Biochemist: The target is a TetR-like C-terminal domain-containing protein from an unclassified Mesorhizobium.

Target sequence: AGKPAIYRWWPSKAALLLEVYQRQKRVEVPDTGRLEEDLVGFLKNLFTHWRETSSGSVFRSLIAEAQSDETAAAALADYSLGRRSHTGQIIERAKARGEIPAGVDSAVVADLIASFAWRHLLTNRLDEDEAAIGKAVNYVMRGIAAPAP

Starting minibinder: SLEKLIKQMFLKLFRELVDLVWEYAKKSDNDEIKEELLNEIKKSPEMYDDVMEKENTDEEKKYKKKELKEYMNEVIEYARELIKEVEEENAQ

Here is the predicted structure of the unmutated complex.
């Protein structure tokens, strides 16, 4: 047999679910030039996407698989690192335009934003109002803003 | 609500489908069938999203729900047959 084999196999059920999730439409990330507005818009778009499409159900299933299988947990962790980098680009653009200090750890900020989102997904609170989203982002913004002189 | 019932139906069938495809993948070296099954799994969420488009009337959602259910059950049956075949092959 001289025919090349297809080598994309799933080391876990979570990897299979990830491939399904990643093939769905991407959540639009706003680029208004203001970090606080972009993060609020991102969370609103993400909650809407998870609520109105199968993506929330698929991702919840993925997280569930990760809780009982170490290989699945590793796959979720690897995926999360990639998403953390993607979300971190929003924060990196804010650093580049001088909006926030260069020393801010973009990955940690991305983790805080993702943690807020995952909690709402897992507790079925995707209809959270904009005021609550705004407060959460505002608290993060106050924590990463340049110190007053 | 109709949307909640459709979501519950999808979750139940999708979990079963993923379980079956994973079971087949553990027992088989047939890469072409594994790829086929992966493509079928990816289609189910796309069909669900079509059912749940906000422009659909309740009548359209009911019709599309029936099509989604029929499709997912067909793939589930196919996966079960594939598992049975590979189990019989592995036993002898």
């Amino acid at each position: 047999a001289g025919k090349p084999a297809i080598y994309r196999w799933w080391p876990s059920k979570a990897a299979l679910l990830l491939e399904v999730y990643q093939r769905q439409k991407r959540v639009e990330v706003p680029d208004t030039g203001r970090l606080e507005e972009d993060l609020v818009g991102f969370l609103k778009n993400l909650f809407t996407h998870w609520r109105e499409t199968s993506s929330g159900s698929v991702f919840r299933s993925l997280i569930a698989e990760a809780q009982s299988d170490e290989t699945a947990a590793a796959a979720l962790a690897d995926y999360s690192l990639g998403r953390r980098s993607h979300t971190g680009q929003i924060i990196e653009r804010a650093k580049a335009r001088g909006e926030i200090p260069a020393g801010v750890d973009s990955a940690v900020v991305a983790d805080l934003i993702a943690s807020f989102a995952w909690r709402h997904l897992l507790t079925n609170r995707l209809d959270e109002d904009e005021a609550a989203i705004g407060k959460a982002v505002n608290y993060v913004m106050r924590g990463i803003a340049a110190p007053a002189p | 609500s109709l949307e909640k019932l459709i979501k519950q139906m999808f979750l139940k069938l999708f979990r079963e489908l993923v379980d079956l495809v994973w079971e087949y993948a553990k027992k088989s070296d047939n890469d072409e069938i594994k790829e086929e099954l992966l493509n079928e799994i990816k289609k189910s969420p796309e069909m669900y999203d079509d059912v749940m488009e906000k422009e659909n009337t309740d009548e359209e959602k009911k019709y599309k729900k029936k099509e989604l259910k029929e499709y997912m059950n067909e793939v589930i049956e196919y996966a079960r047959e594939l598992i049975k075949e590979v189990e019989e092959e592995n036993a002898q």

Structural biologist: Every structure and binding effect here is computed, not measured.

Biochemist: The first variant changes binder phenylalanine 14 to tyrosine and aspartate 19 to glutamate in helix 1, and aspartate 49 to tyrosine in helix 2. The starting design has no reliable pose to read contacts from. Beneficial, detrimental or neutral?

Structural biologist: Detrimental, by prediction. The variant has no reliable pose either, so contacts cannot say why.

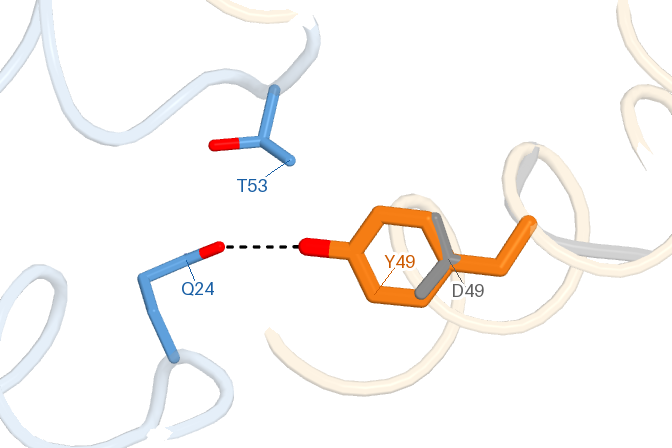
Aspartate 49 to tyrosine near target Gln24 and Thr53, with the old binder laid onto the new pose, the old side chain gray, the new orange and target residues blue. The close-ups each come from a single predicted structure, whose polar contacts are dashed; the text counts only contacts that most of the models share.

Biochemist: Does glutamate 32 to leucine, in helix 2, leave binding better or worse?

Structural biologist: Neither; predicted binding is about equal. Trading that charge for a hydrophobic group leaves the placement uncertain.

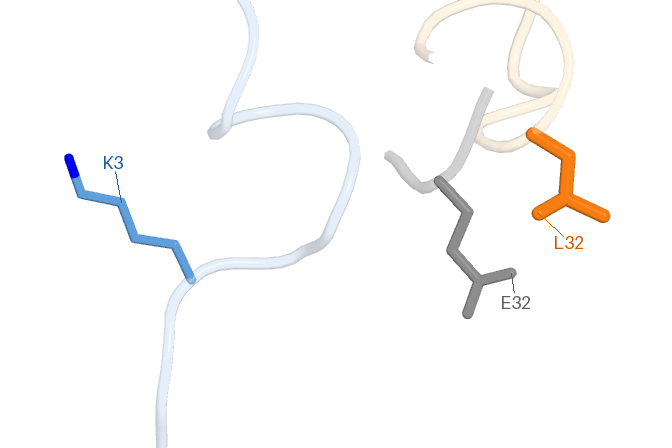
Glutamate 32 to leucine, with target Lys3.

Biochemist: Any benefit from tryptophan 22 to isoleucine in helix 1, with aspartate 31 to leucine and tyrosine 48 to isoleucine in helix 2?

Structural biologist: None; it's a predicted liability. Two aromatic rings and a charge go, but without a trustworthy pose I cannot assign blame.

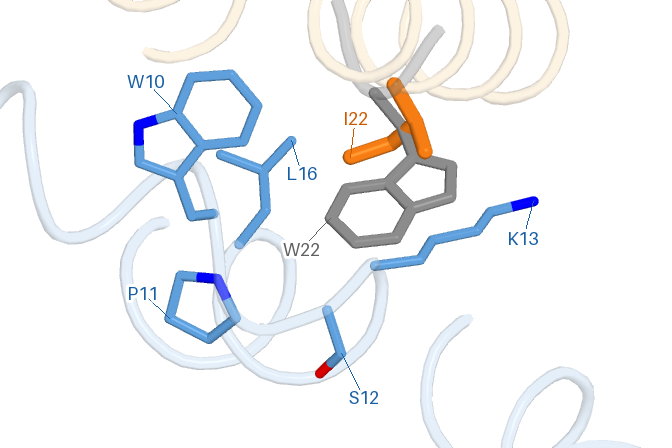
Tryptophan 22 to isoleucine, with target Trp10, Pro11, Ser12, Lys13 and Leu16.

Biochemist: True or false: asparagine 39 to lysine, in helix 2, would outperform the starting design.

Structural biologist: False, they are predicted to tie. The added positive charge brings no clear binding mode.

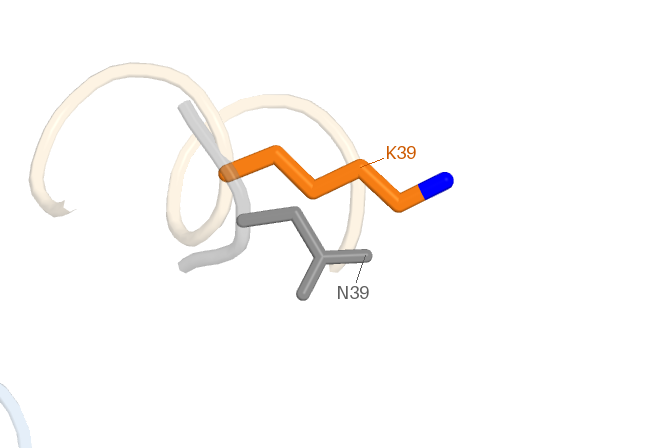
Asparagine 39 to lysine, with no target residue close enough to draw.

Biochemist: How would you label methionine 52 to phenylalanine, also in helix 2?

Structural biologist: Neutral, as computed. With an aromatic ring there, the binder still lacks a dependable position on the target.

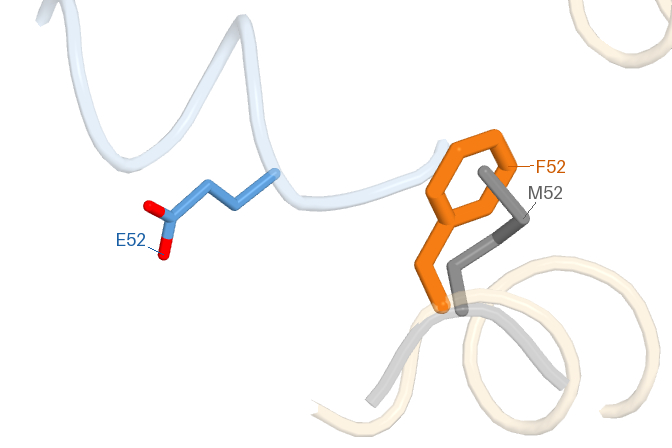
Binder methionine 52 to phenylalanine, with target Glu52.

Biochemist: Better or worse with lysine 34 to serine, glutamate 35 to isoleucine and proline 45 to phenylalanine, all in helix 2?

Structural biologist: Worse, in the prediction, with no credible interface to explain it. The starting design remains the incumbent.

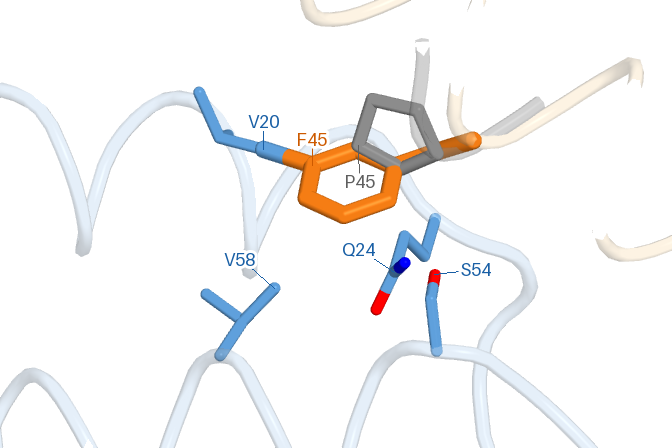
Proline 45 to phenylalanine, with target Val20, Gln24, Ser54 and Val58.

Biochemist: Any benefit from leucine 11 to glutamate, in helix 1?

Structural biologist: Yes, a large predicted benefit, and a well-defined pose appears. Binder Glu11 forms a salt bridge with target Arg60, and both hydrogen-bonds to and rests against target Ser57. Leucine can make neither polar interaction, so the carboxylate probably anchors the helix. This becomes the incumbent.

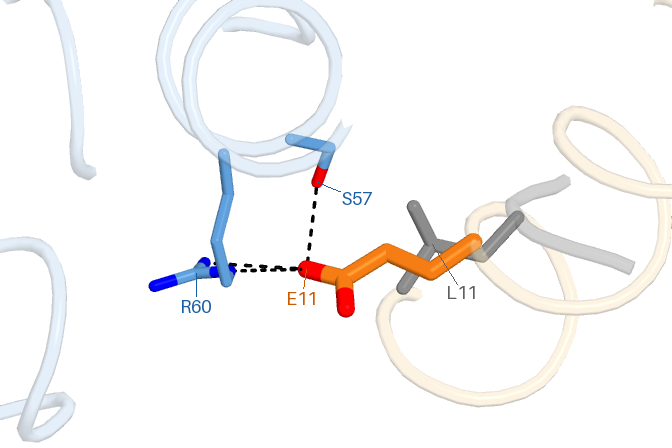
Leucine 11 to glutamate, with target Ser57 and Arg60.

Biochemist: Next come aspartate 19 to serine, tryptophan 22 to tyrosine and, in a loop, lysine 54 to proline. Asp19 pairs with target Lys13 but lies near target Glu65, Trp22 covers target Trp10 through Lys13, and Lys54 pairs with target Glu52. True or false: this beats the incumbent.

Structural biologist: False, it is expected to underperform. Ser19 hydrogen-bonds to target Lys13. Tyr22 leaves target Trp10 and bonds to the backbone of target Pro11, while Pro54 has no lasting contact. The lost salt bridges may be the cost, though packing also shifts elsewhere.

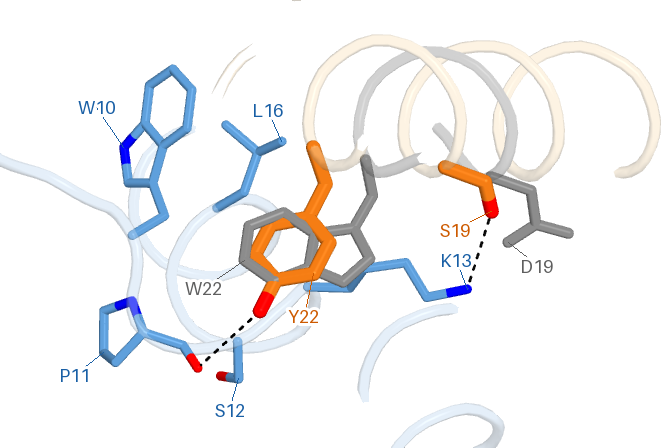
Tryptophan 22 to tyrosine and aspartate 19 to serine, with target Trp10 through Lys13 and Leu16.

Biochemist: Choose a label for glutamate 46 to methionine and aspartate 49 to glycine in helix 2, plus lysine 54 to valine. Glu46 and Lys54 form salt bridges with target Arg23 and Glu52, respectively; Asp49 touches target Thr53 and hydrogen-bonds to target Ser54.

Structural biologist: Strongly detrimental, by prediction, and the pose becomes unreliable. Stripping those polar links together probably unmoors the binder, and glycine may also weaken the helix.

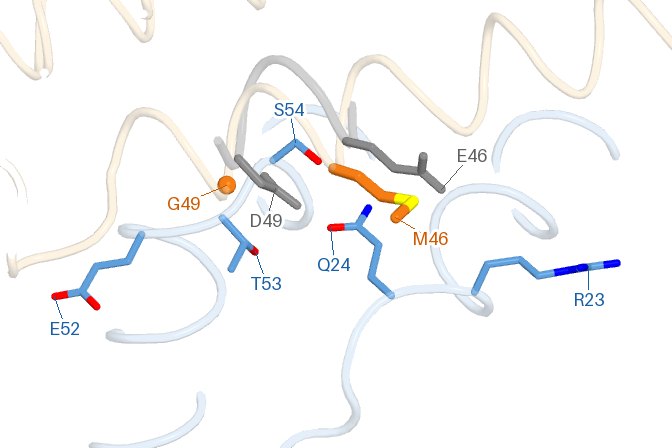
Aspartate 49 to glycine and glutamate 46 to methionine, with target Arg23, Gln24 and Glu52 through Ser54.

Biochemist: Take tryptophan 22 to tyrosine, glutamate 35 to lysine and proline 45 to methionine. Trp22 lies along target Trp10 through Lys13, Glu35 has no steady partner, and Pro45 touches target Val20. Better or worse?

Structural biologist: Far better, as modelled, so all three carry forward. Tyr22 packs against target Trp10, Ser12 and Lys13, and Lys35 against target Trp9. Met45 reaches target Val20, Gln24, Ser54 and Val58. A flexible methionine plausibly fills space that proline cannot, and the added packing may outweigh a lost salt bridge between binder Lys42 and target Glu19. No single mutation can take the credit, though.

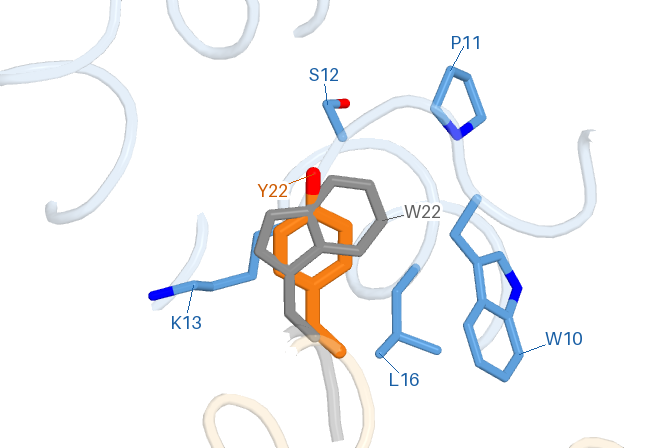
Tryptophan 22 to tyrosine, with target Trp10 through Lys13 and Leu16.

Biochemist: Any benefit from aspartate 31 to glutamate, isoleucine 41 to tyrosine and aspartate 49 to leucine, along helix 2? Asp31 grazes target Trp9, Ile41 sits against target Leu16, and Asp49 holds target Thr53 and Ser54.

Structural biologist: None; it's a large predicted liability, with no dependable pose left. Leucine cannot replace Asp49's side-chain hydrogen bonds, and tyrosine may crowd target Leu16. Every variant replacing Asp49 so far fares worse, though always with other mutations present.

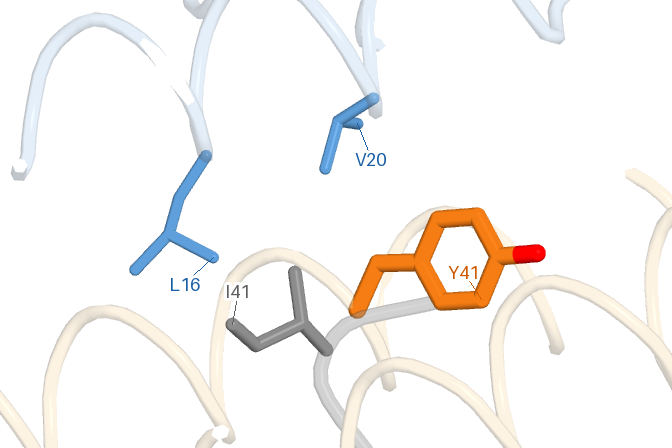
Isoleucine 41 to tyrosine, with target Leu16 and Val20.

Biochemist: Now phenylalanine 10 to leucine and alanine 25 to proline in helix 1, with lysine 35 to valine. Phe10 contacts target Ser54 and Ser57, Ala25 target Trp10, and Lys35 target Trp9. True or false: this outperforms the incumbent.

Structural biologist: False, it is predicted to fall far short. Leu10 only brushes the serines, Pro25 meets both tryptophans, and Val35 shifts to target Ile6 and Tyr7. Binder Met45 also loses target Val20 and Val58. I suspect proline distorts the helix while the smaller leucine loosens the packing.

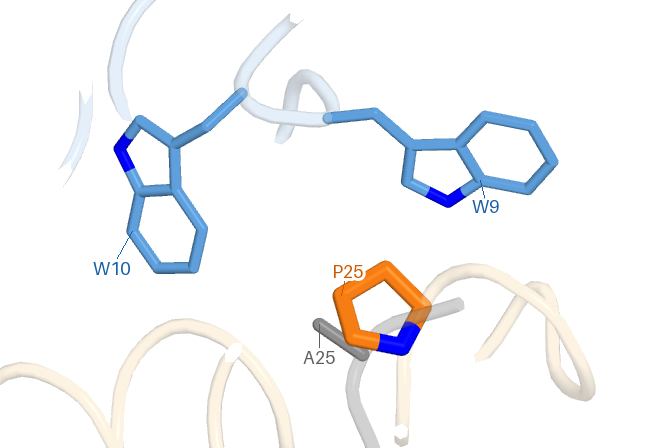
Alanine 25 to proline, with target Trp9 and Trp10.

Biochemist: Glutamate 40 to lysine reverses a helix 2 charge that has no steady target contact. Beneficial, detrimental or neutral?

Structural biologist: Neutral, by prediction, so the incumbent stays. Lys40 finds no partner either, which probably explains why the charge matters little.

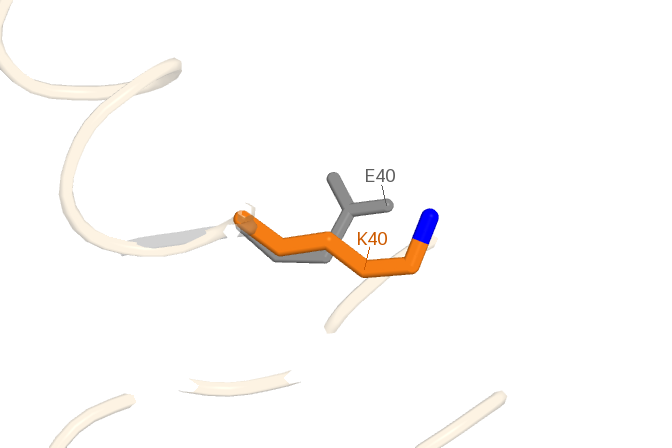
Glutamate 40 to lysine, with no target residue near enough to show.

Biochemist: Consider aspartate 19 to serine, lysine 42 to leucine in helix 2, and glutamate 53 to lysine in the loop. Asp19 pairs with target Lys13, Lys42 sits near the similarly charged target Arg23, and Glu53 has no regular contact. Better or worse?

Structural biologist: Better, as computed, making this the incumbent. Leu42 packs against target Val20 and Arg23, plausibly replacing repulsion with nonpolar contact. Ser19 hydrogen-bonds to target Lys13, Lys53 stays free, and binder Arg15 gains contact with target Ser61. The individual contributions remain unresolved.

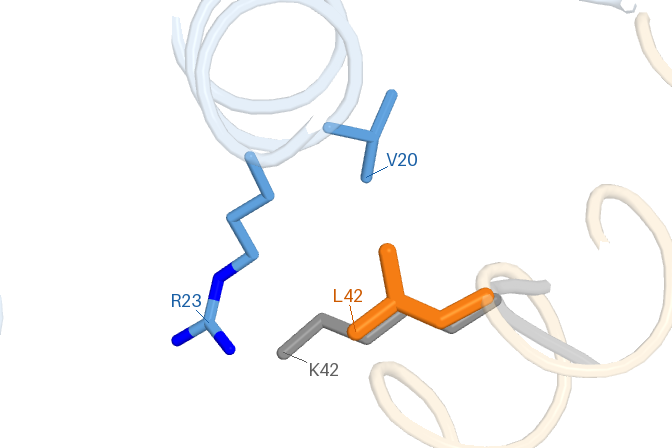
Lysine 42 to leucine, with target Val20 and Arg23.

Biochemist: Any benefit from phenylalanine 10 to glutamate alone? The ring rests on target Ser54 and Ser57.

Structural biologist: None; it's a predicted liability. Glu10 hardly reaches either serine, and binder Arg15 loses target Ser61, although binder Ile41 gains target Val20. Leucine also makes poor contact here, suggesting that these serines, though polar, suit a broad ring.

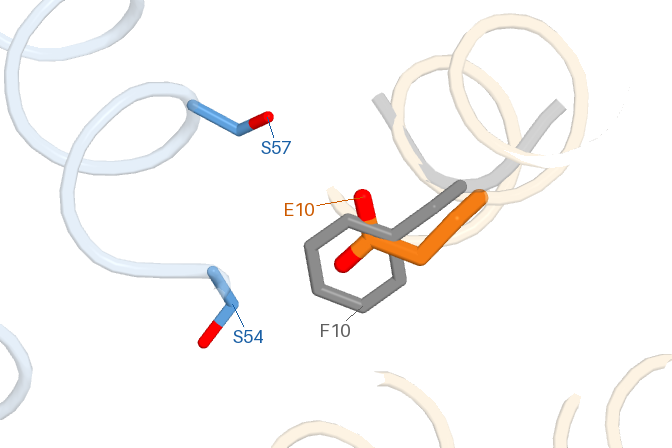
Phenylalanine 10 to glutamate, with target Ser54 and Ser57.

Biochemist: Take aspartate 31 to asparagine, lysine 34 to glutamate and leucine 42 to isoleucine. In this incumbent, Asp31 hydrogen-bonds to target Trp9, both it and Lys34 lean on that residue, and Leu42 touches target Val20 and Arg23. True or false: the variant would win.

Structural biologist: False, it is expected to underperform. Asn31 has no steady contact and Glu34 only skims target Arg8, while Ile42 keeps leucine's partners. Letting go of target Trp9 seems the likelier cost, though binder Arg15 again loses target Ser61.

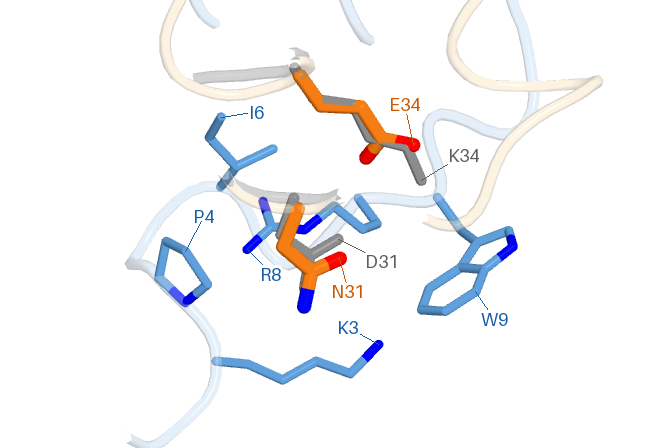
Lysine 34 to glutamate and aspartate 31 to asparagine, with target Lys3, Pro4, Ile6, Arg8 and Trp9.

Biochemist: Which label fits glutamate 11 to methionine, aspartate 31 to serine and leucine 42 to isoleucine? Glu11 holds target Ser57 and Arg60, Asp31 target Trp9, and Leu42 target Val20 and Arg23.

Structural biologist: Detrimental, by prediction. Met11 still touches target Ser57, but the hydrogen bond and salt bridge are gone. Ser31 loses target Trp9, Ile42 retains both neighbours, and binder Lys7 loses its hydrogen bond to target Asn124. The missing polar links probably account for the decline.

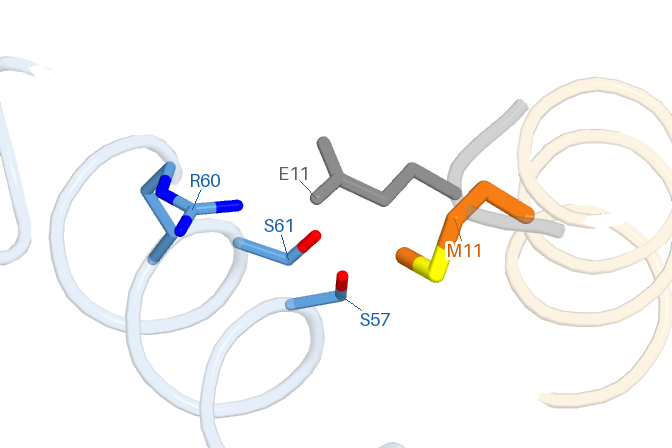
Glutamate 11 to methionine, with target Ser57, Arg60 and Ser61.

Biochemist: Which design is best overall?

Structural biologist: The one carrying Glu11, Ser19, Tyr22, Lys35, Leu42, Met45 and Lys53. It is predicted to bind far better than the start, with a confidently modelled interface.

Its sequence: SLEKLIKQMFEKLFRELVSLVYEYAKKSDNDEIKKELLNEILKSMEMYDDVMKKENTDEEKKYKKKELKEYMNEVIEYARELIKEVEEENAQ

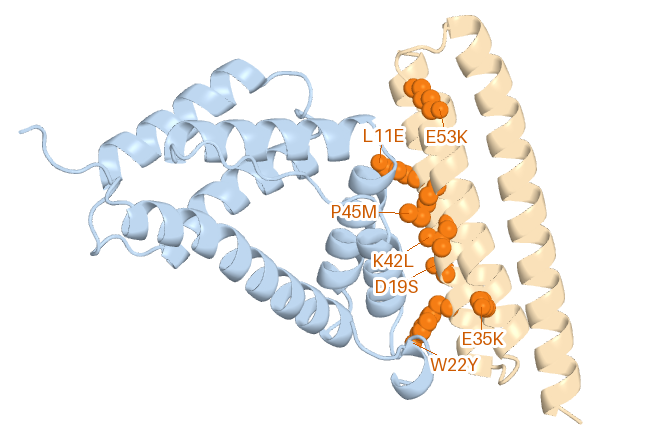
The final complex, with the target pale blue, the binder pale orange and side chains that differ from the start as orange spheres.

Biochemist: So what does this target want from a binder?

Structural biologist: On helix 1, the predictions favor glutamate at 11 facing target Ser57 and Arg60, and an aromatic ring at 10 against target Ser54 and Ser57. Single mutations support both. In the model, binder Phe14, Val18 and Val21 add hydrophobic packing around target Leu16 and Leu17, while Tyr22 and Ala25 meet target Trp10.

On helix 2, the evidence comes from combined mutations. It favors Asp31, Lys34 and Lys35 around target Trp9, a nonpolar side chain at 42 and a flexible methionine at 45 over target Val20, and Asp49 hydrogen-bonding to the backbone of target Ser54.

The predictions argue against giving up Phe10 or Glu11 and, less certainly, against proline at 25, a bulky ring at 41, or replacing the binder's Asp31, Asp49 or Lys54.